Interviewer: The target is the YbaK/aminoacyl-tRNA synthetase-associated domain-containing protein from Oceanospirillaceae.

Target sequence: MSIAHNLATYLNDQAIHYQTITHDESHTASDSARSANIPMHNMIKAILLKNGDNYLIALIPADHRLDIHNVNKTLSSHWSIASESELTKVFQDCIPGSIPAVPAAYHLSAIWSSCIADIDRIYMESGDDHALIGMSNRQFMSLIATQTHGDISHSSMSYPPSSAQFDAEDNGAEY

Starting minibinder: MNKEELFEKQIKEKKKDLLELKKEKKPKSISETVKLENGDELYIRLVSAKKYIIMAFIVNGKKYTKFIDKEDIEEN

Here is the predicted structure of the unmutated complex.
């Protein structure tokens, strides 16, 4: 299995320099960062949001929880967390739980947590449950800098941090 | 105008914004849409980070990005 076709095509078309990091088949997709010995703060997770028929991706460090209220305050809008079935429908070339943090590869807009600008090395899921993508901060920021950013995430007190979009869902609560 | 010439021109024209963003301790952005001499619309976003400012352009659907080290931004 290889990284998601939409991801590979988009990164190559944009001339992004990235590394593919393979990891042990004995690990589950939810343990990908741990098996690759990558700090969760350097992993960027993608959370699919919806508003009516529109989709948006929130990008936050994997050791953070999304603050949906601050997303909506920043965008003056009413976004909510999309369902797992909606996620699967949008990311058809991805193994569940392996959603890459490159919304443009799927023709989606994004809002990104402002702290990402200061993370020196970026990792993300690849759409494949045996591979991660790594790139420099400058490469990742070239993909997202034109998108809105804000104070949309907060450090999680849970240990170990979760990469799953659906670990905790509460309208009005931080993830 | 090629992308390098466009970056050089916008660095000069956005000097005041670059100097203000250089002072920022938290990531902050300034964005603007300008009309180029040929009539095209240029979307510009400046994003401050700890050691650099990201200058990102969108023009005719294409994105361009340049990183400007804060040390290289001089008041004159």
């Amino acid at each position: 299995m290889s990284i998601a076709h939409n991801l590979a095509t988009y990164l190559n078309d944009q001339a992004i320099h990235y590394q593919t990091i393979t990891h042990d088949e004995s690990h589950t997709a939810s343990d990908s960062a741990r098996s690759a010995n990558i700090p969760m703060h350097n992993m960027i997770k993608a959370i699919l949001l919806k508003n009516g028929d529109n989709y948006l991706i929130a990008l936050i460090p994997a050791d953070h929880r999304l603050d949906i209220h601050n997303v909506n305050k920043t965008l003056s809008s009413h976004w909510s967390i999309a369902s797992e079935s909606e996620l699967t429908k949008v990311f058809q070339d991805c193994i569940p739980g392996s959603i890459p943090a490159v919304p443009a590869a799927y023709h989606l807009s994004a809002i990104w947590s402002s702290c990402i600008a200061d993370i020196d090395r970026i990792y993300m899921e690849s759409g494949d449950d045996h591979a991660l993508i790594g790139m420099s901060n400058r490469q990742f920021m070239s993909l997202i800098a034109t998108q809105t950013h804000g104070d949309i995430s907060h450090s999680s007190m849970s240990y170990p941090p979760s990469s799953a979009q659906f670990d905790a869902e509460d309208n009005g609560a931080e993830y | 105008m090629n992308k390098e010439e466009l970056f050089e021109k916008q660095i000069k024209e956005k000097k005041k914004d670059l100097l203000e963003l250089k002072k920022e301790k938290k990531p902050k952005s300034i964005s603007e849409t300008v009309k180029l001499e040929n009539g095209d619309e240029l979307y510009i976003r400046l994003v401050s980070a700890k050691k650099y400012i990201i200058m990102a352009f969108i023009v005719n659907g294409k994105k361009y990005t340049k990183f400007i080290d804060k040390e290289d931004i001089e008041e004159n």

Designer: Every structure and binding outcome here is predicted by computation, not measured.

Interviewer: The first candidate is P27K/K63L/F67Y. On the binder's strands, P27 rests against the target's S114 and A117, K63 hydrogen-bonds to L143's backbone, and F67 lies against R138 and M141. What happens?

Designer: It is predicted to bind much more weakly than the starting design, with no reliable placement on the target. Leucine cannot make K63's side-chain hydrogen bond, but any of the substitutions could be responsible.

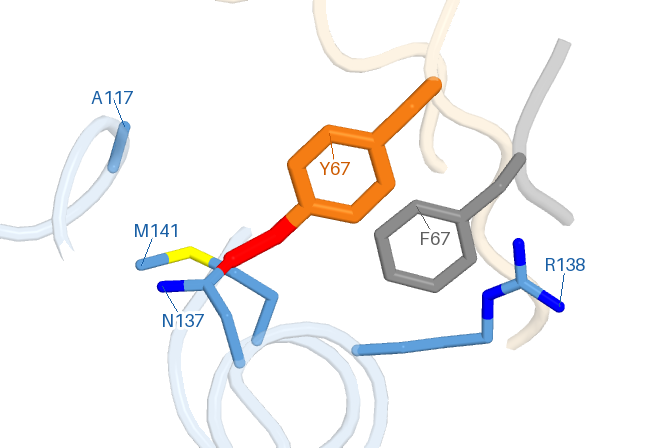
Binder substitution F67Y near the target's N137, R138 and M141, with the old side chain gray, the new one orange and target residues blue, as in all close-ups. Here and below, any dashes link polar atoms that lie close in one sampled model; the text goes by what most predictions agree on, which may be fewer bonds.

Interviewer: What about P27T/I54D? The binder's I54, on its third strand, touches the target's M141.

Designer: The modelled interaction gets weaker. T27 hydrogen-bonds to the backbone of target S114, and binder R45 to that of Q147, but D54 only grazes M141 and A145. A charge probably suits that nonpolar patch poorly.

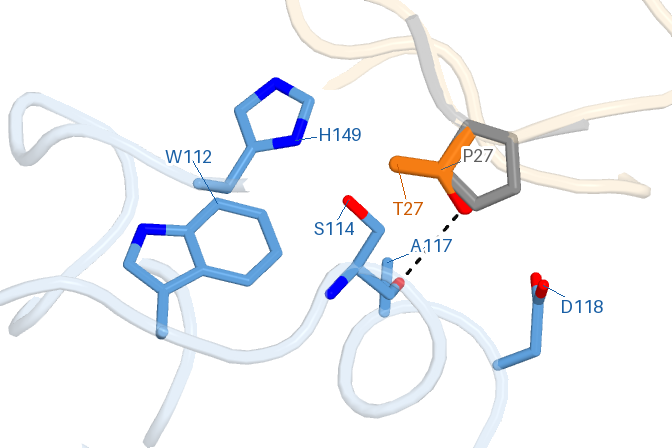
P27T beside target residues W112, S114 and A117.

Interviewer: Next is A56V/F67H. The binder's A56, also on the third strand, just brushes the target's A145 and T146.

Designer: Predicted binding is much weaker. V56 adds no real contact, while H67 hydrogen-bonds to R138's backbone but leaves M141. Other contacts with target H149, T146 and L143 disappear too. Losing phenylalanine's nonpolar cover over M141 may contribute.

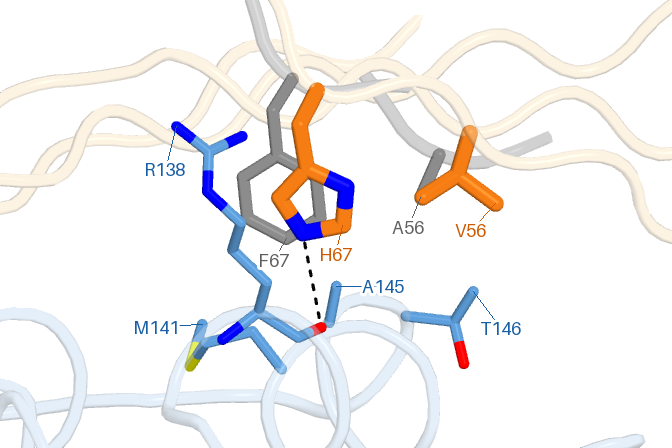
F67H and A56V with target residues R138, M141, A145 and T146.

Interviewer: And S29A/I54R? S29, on the binder's first strand, hydrogen-bonds to the target's H149.

Designer: This candidate is expected to bind much more weakly, and its position is uncertain. Alanine lacks the hydroxyl for that bond, and arginine again brings charge to the M141 patch; either could hurt.

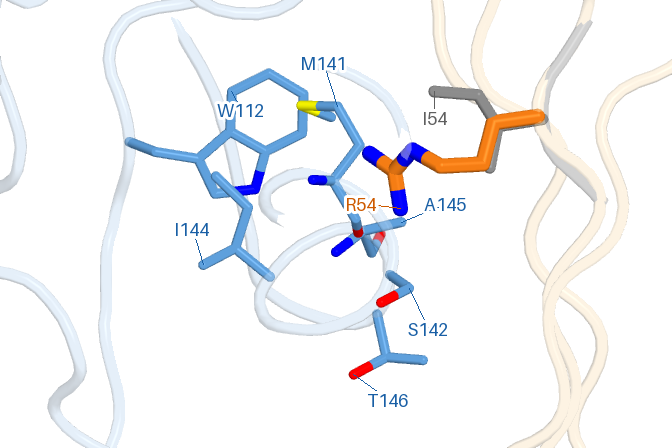
I54R, laid onto the earlier design's pose, near target residues W112, M141 and A145.

Interviewer: How does R45M/I54G fare? R45, on the binder's second strand, leans against the target's T146.

Designer: The modelled interaction gets much weaker, with no dependable arrangement. Glycine removes the side chain touching M141 and tends to destabilize strands, while methionine gives up arginine's hydrogen-bond donors.

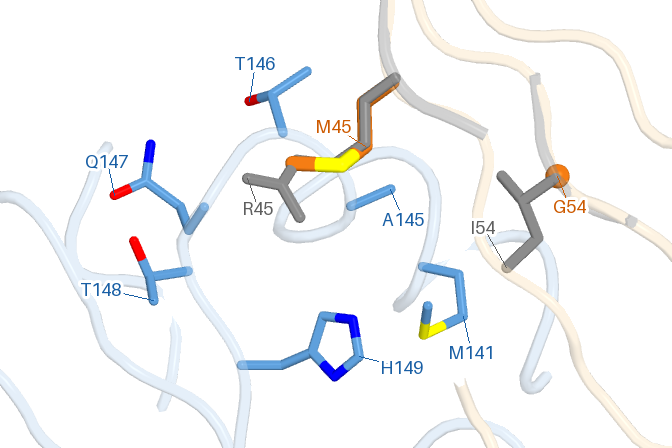
R45M and I54G near target residues M141, T146 and Q147.

Interviewer: Now K14Y/P27I/I54L. K14, in the binder's first helix, has no lasting contact with the target; P27 meets S114 and A117, and I54 meets M141.

Designer: It is predicted to bind much more tightly and becomes the current lead. I27 keeps proline's contacts and extends to W112 and D118, while L54 covers both M141 and A145. Binder R45 gains a hydrogen bond to Q147's backbone, K63 loses its bond to L143, and Y14 stays off the interface. Fuller nonpolar packing is a likely reason, though no substitution is isolated.

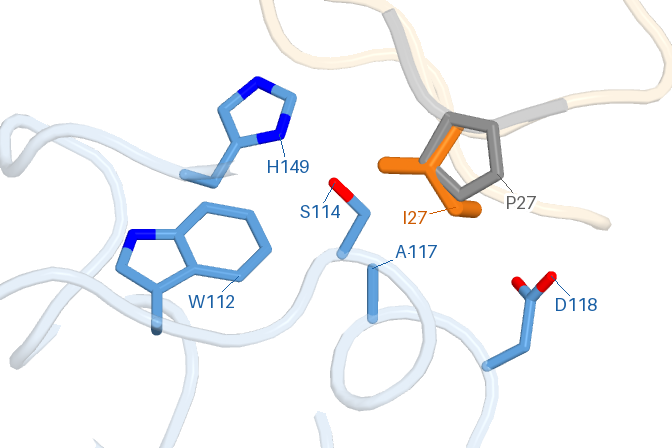
P27I among target residues W112, S114, A117 and D118.

Interviewer: On that lead, what does L42V/R45Y/A49F do? Binder L42 makes no regular target contact, R45 now hydrogen-bonds to the backbones of A145 and Q147, and A49, in a loop, skims A117 and D118.

Designer: The modelled interaction gets weaker. F49 reaches W112, A117, M141 and A145, but Y45 only touches T146, without the backbone bonds. Binder S29 also loses H149, and Y43 loses T146. The added bulk apparently fails to repay those losses.

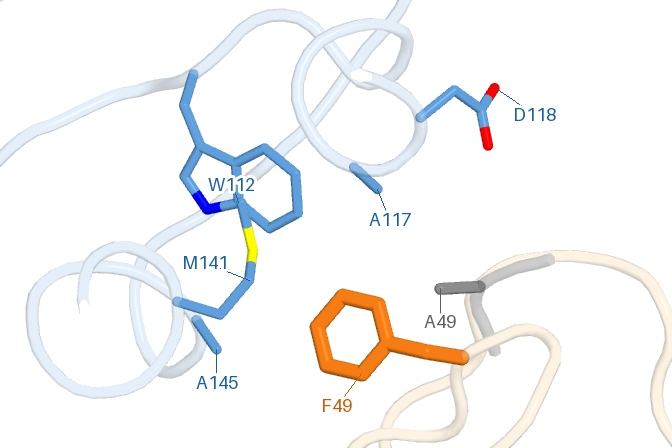
A49F with target residues W112, A117, M141 and A145.

Interviewer: And R45Y/A49F/I53V? I53, on the binder's third strand, doesn't consistently touch the target.

Designer: It too is predicted to bind more weakly than the current lead. V53 stays clear, and the same contacts vanish. That points to the shared R45Y/A49F pair, without separating its members.

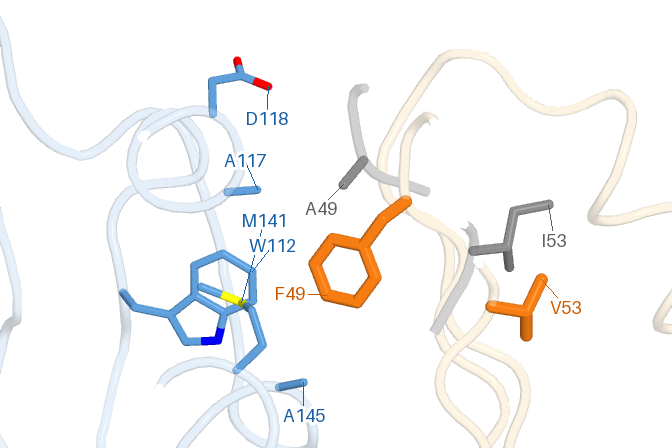
A49F and I53V, shown with target residues W112, A117 and M141.

Interviewer: What about A49H/K63N? In the current lead, K63 hydrogen-bonds to the backbone of the target's S142.

Designer: Expected binding is much weaker, and the binder finds no convincing position. Asparagine may be too short to replace lysine, or histidine may crowd the loop.

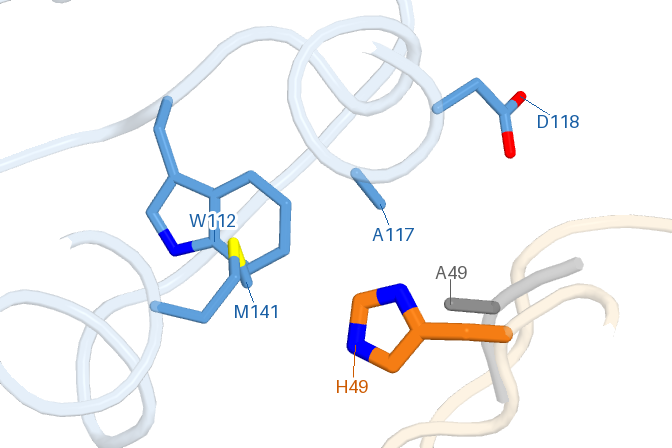
A49H near target residues W112, A117 and D118.

Interviewer: Next comes R45Y/V47I/F67A. V47, on the binder's second strand, sits against the target's W112.

Designer: The modelled interaction gets much weaker. I47 keeps W112, but Y45 again lacks the backbone bonds, and A67 touches R138 without reaching M141. Binder K50 also loses its backbone bond to D118. The interface seems to loosen in several places at once.

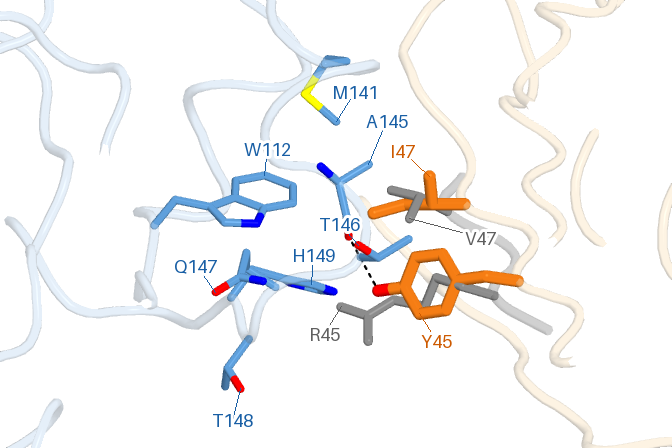
R45Y and V47I with target residues W112, A145, T146 and Q147.

Interviewer: How about A49F/F57L? A49 lightly contacts A117 and D118, while F57, on the binder's third strand, has no persistent target partner.

Designer: This is predicted to bind much more weakly, with no trustworthy placement. A large ring at 49 might disturb the fit, but there are no contacts to confirm it.

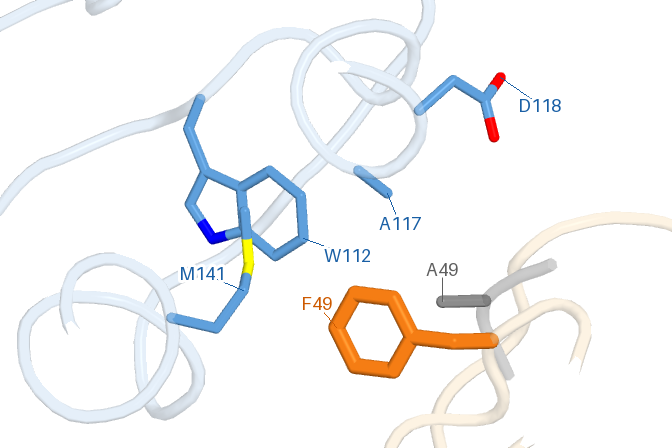
A49F beside target residues A117, D118 and M141.

Interviewer: Then there is I27F/S29D/D69N. I27 lies against W112, S114, A117 and D118, S29 bonds to H149, and binder D69 forms a salt bridge with target R138.

Designer: Predicted binding weakens greatly, leaving the arrangement unresolved. Neutral asparagine cannot keep the salt bridge, and phenylalanine may not fit where isoleucine does.

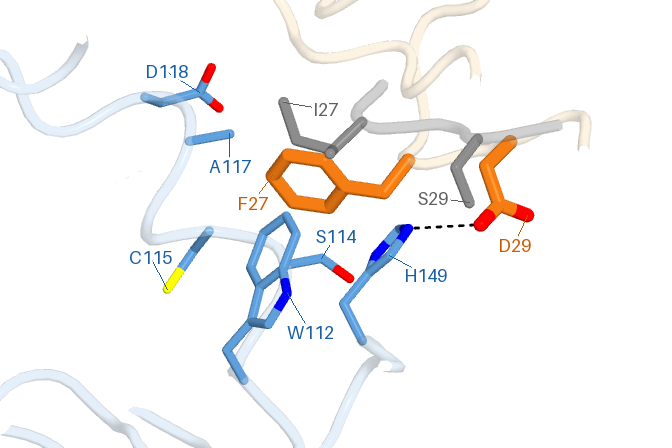
I27F and S29D near target residues W112, S114 and H149.

Interviewer: What happens with Y43F/K63G/F67M? Y43, on the binder's second strand, touches T146; K63 bonds to S142, and F67 covers R138 and M141.

Designer: The modelled interaction is much weaker, and no clear complex emerges. Glycine cannot supply lysine's bond, and flexible methionine may be a poor stand-in for a flat ring.

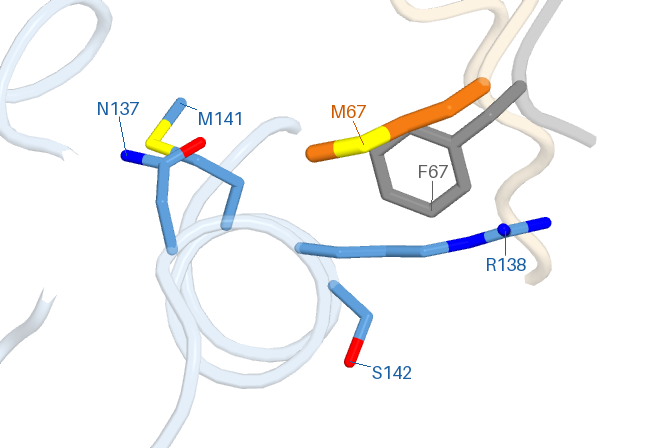
F67M near target residues R138, M141 and S142.

Interviewer: And S29Y/R45H/I58Y? I58, on the binder's third strand, joins R45 against the target's T146.

Designer: It is expected to bind much more weakly, without a settled position. The new rings could crowd the target loop around T146 and H149, and histidine lacks arginine's reach.

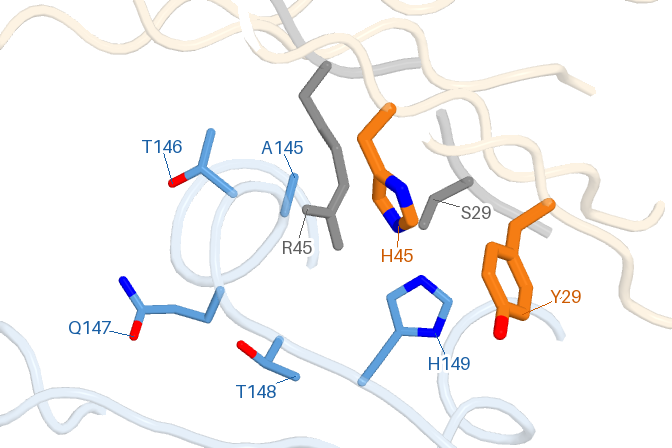
R45H and S29Y beside target residues T146, Q147 and H149.

Interviewer: Consider V47T/L54M/A56L. V47 contacts W112, L54 spans M141 and A145, and A56 grazes T146.

Designer: The modelled interaction gets weaker. M54 keeps leucine's partners and L56 presses against A145 and T146, but T47 only skims W112 and H149. Binder Y43 and R45 lose their packing against T146, so L56 may be displacing them. Polar threonine may also suit W112 less well.

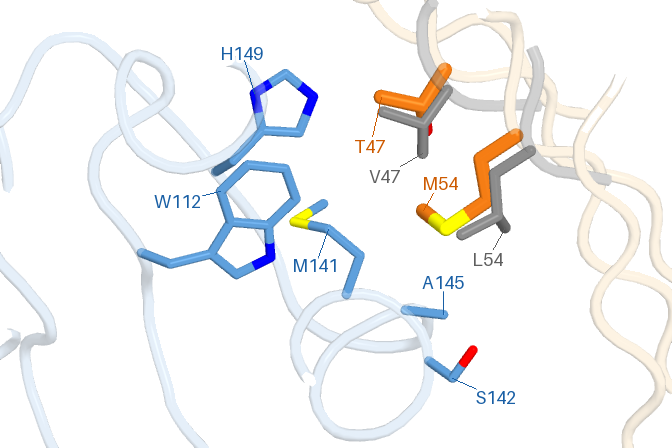
L54M and V47T with target residues W112, M141 and A145.

Interviewer: What of Q10F/F57L? Q10 is in the binder's first helix, and neither it nor F57 holds a contact with the target.

Designer: It is predicted to bind more tightly and becomes the current lead. Neither new residue engages the target, so contacts don't explain the gain; the binder's own packing might. F57L is evidently tolerable here, which casts more suspicion on A49F in their earlier pairing.

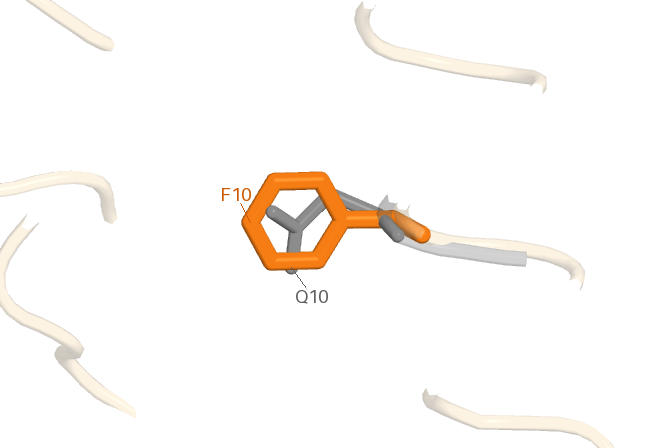
Q10F, with no target residue close enough to be drawn.

Interviewer: From there, S29T/A49F? S29 still bonds to H149, and A49 now rests against A117.

Designer: Predicted binding becomes much weaker, with no credible placement. Threonine keeps a hydroxyl but adds a branch that may interfere. Every candidate carrying A49F fares worse than its lead, although it never appears alone.

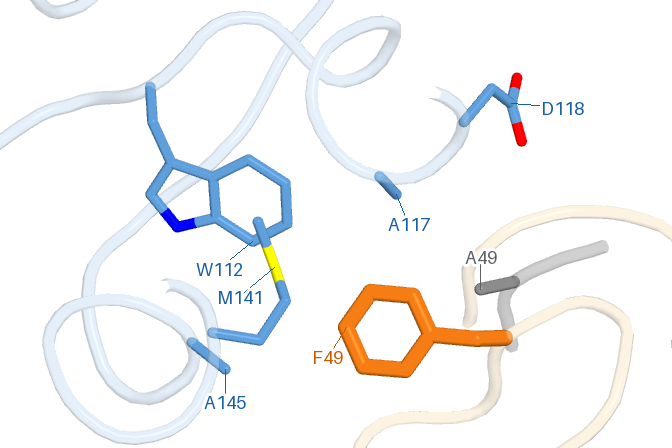
A49F near target residues W112, A117 and D118.

Interviewer: And L54A/K63D/F67L? L54 and F67 both touch M141, and K63 bonds to S142's backbone.

Designer: The modelled interaction gets much weaker, and the binder's position is undetermined. Smaller side chains probably leave M141 exposed, and aspartate cannot donate lysine's hydrogen bond.

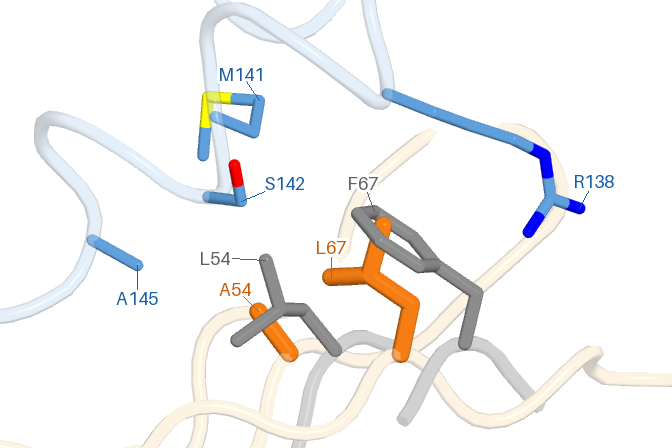
F67L and L54A with target residues R138, M141 and A145.

Interviewer: Which design comes out best overall?

Designer: The one combining K14Y/P27I/I54L with Q10F/F57L. It is predicted to bind much more tightly than the start, with a confidently modelled interface.

Final sequence: MNKEELFEKFIKEYKKDLLELKKEKKIKSISETVKLENGDELYIRLVSAKKYILMALIVNGKKYTKFIDKEDIEEN

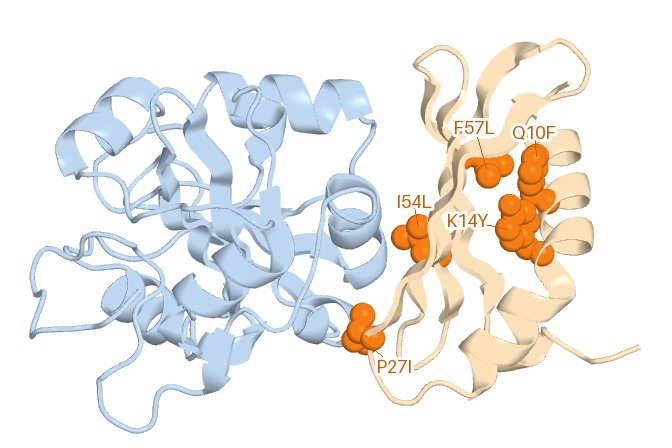
The final complex, with the target pale blue, the binder pale orange and side chains that differ from the start as orange spheres.

Interviewer: So what does this target want from a binder?

Designer: The predictions favor nonpolar side chains of the right size on the binder's strands: I27 against the target's W112, S114 and A117, L54 over M141 and A145, and F67 across R138 and M141. Binder V47 adds contact with A145, while Y43 and I58 meet T146.

Around these, they favor keeping the binder's polar links: S29 to H149, R45 to the backbones of A145 and Q147, K50's backbone to D118, Y52 to N137, K63 to S142's backbone, and D69's salt bridge with R138.

They disfavor charged or tiny residues at binder position 54, rings at 49, and replacing S29, R45, K63 or F67. Because the substitutions come in groups, each of those individual preferences remains an inference.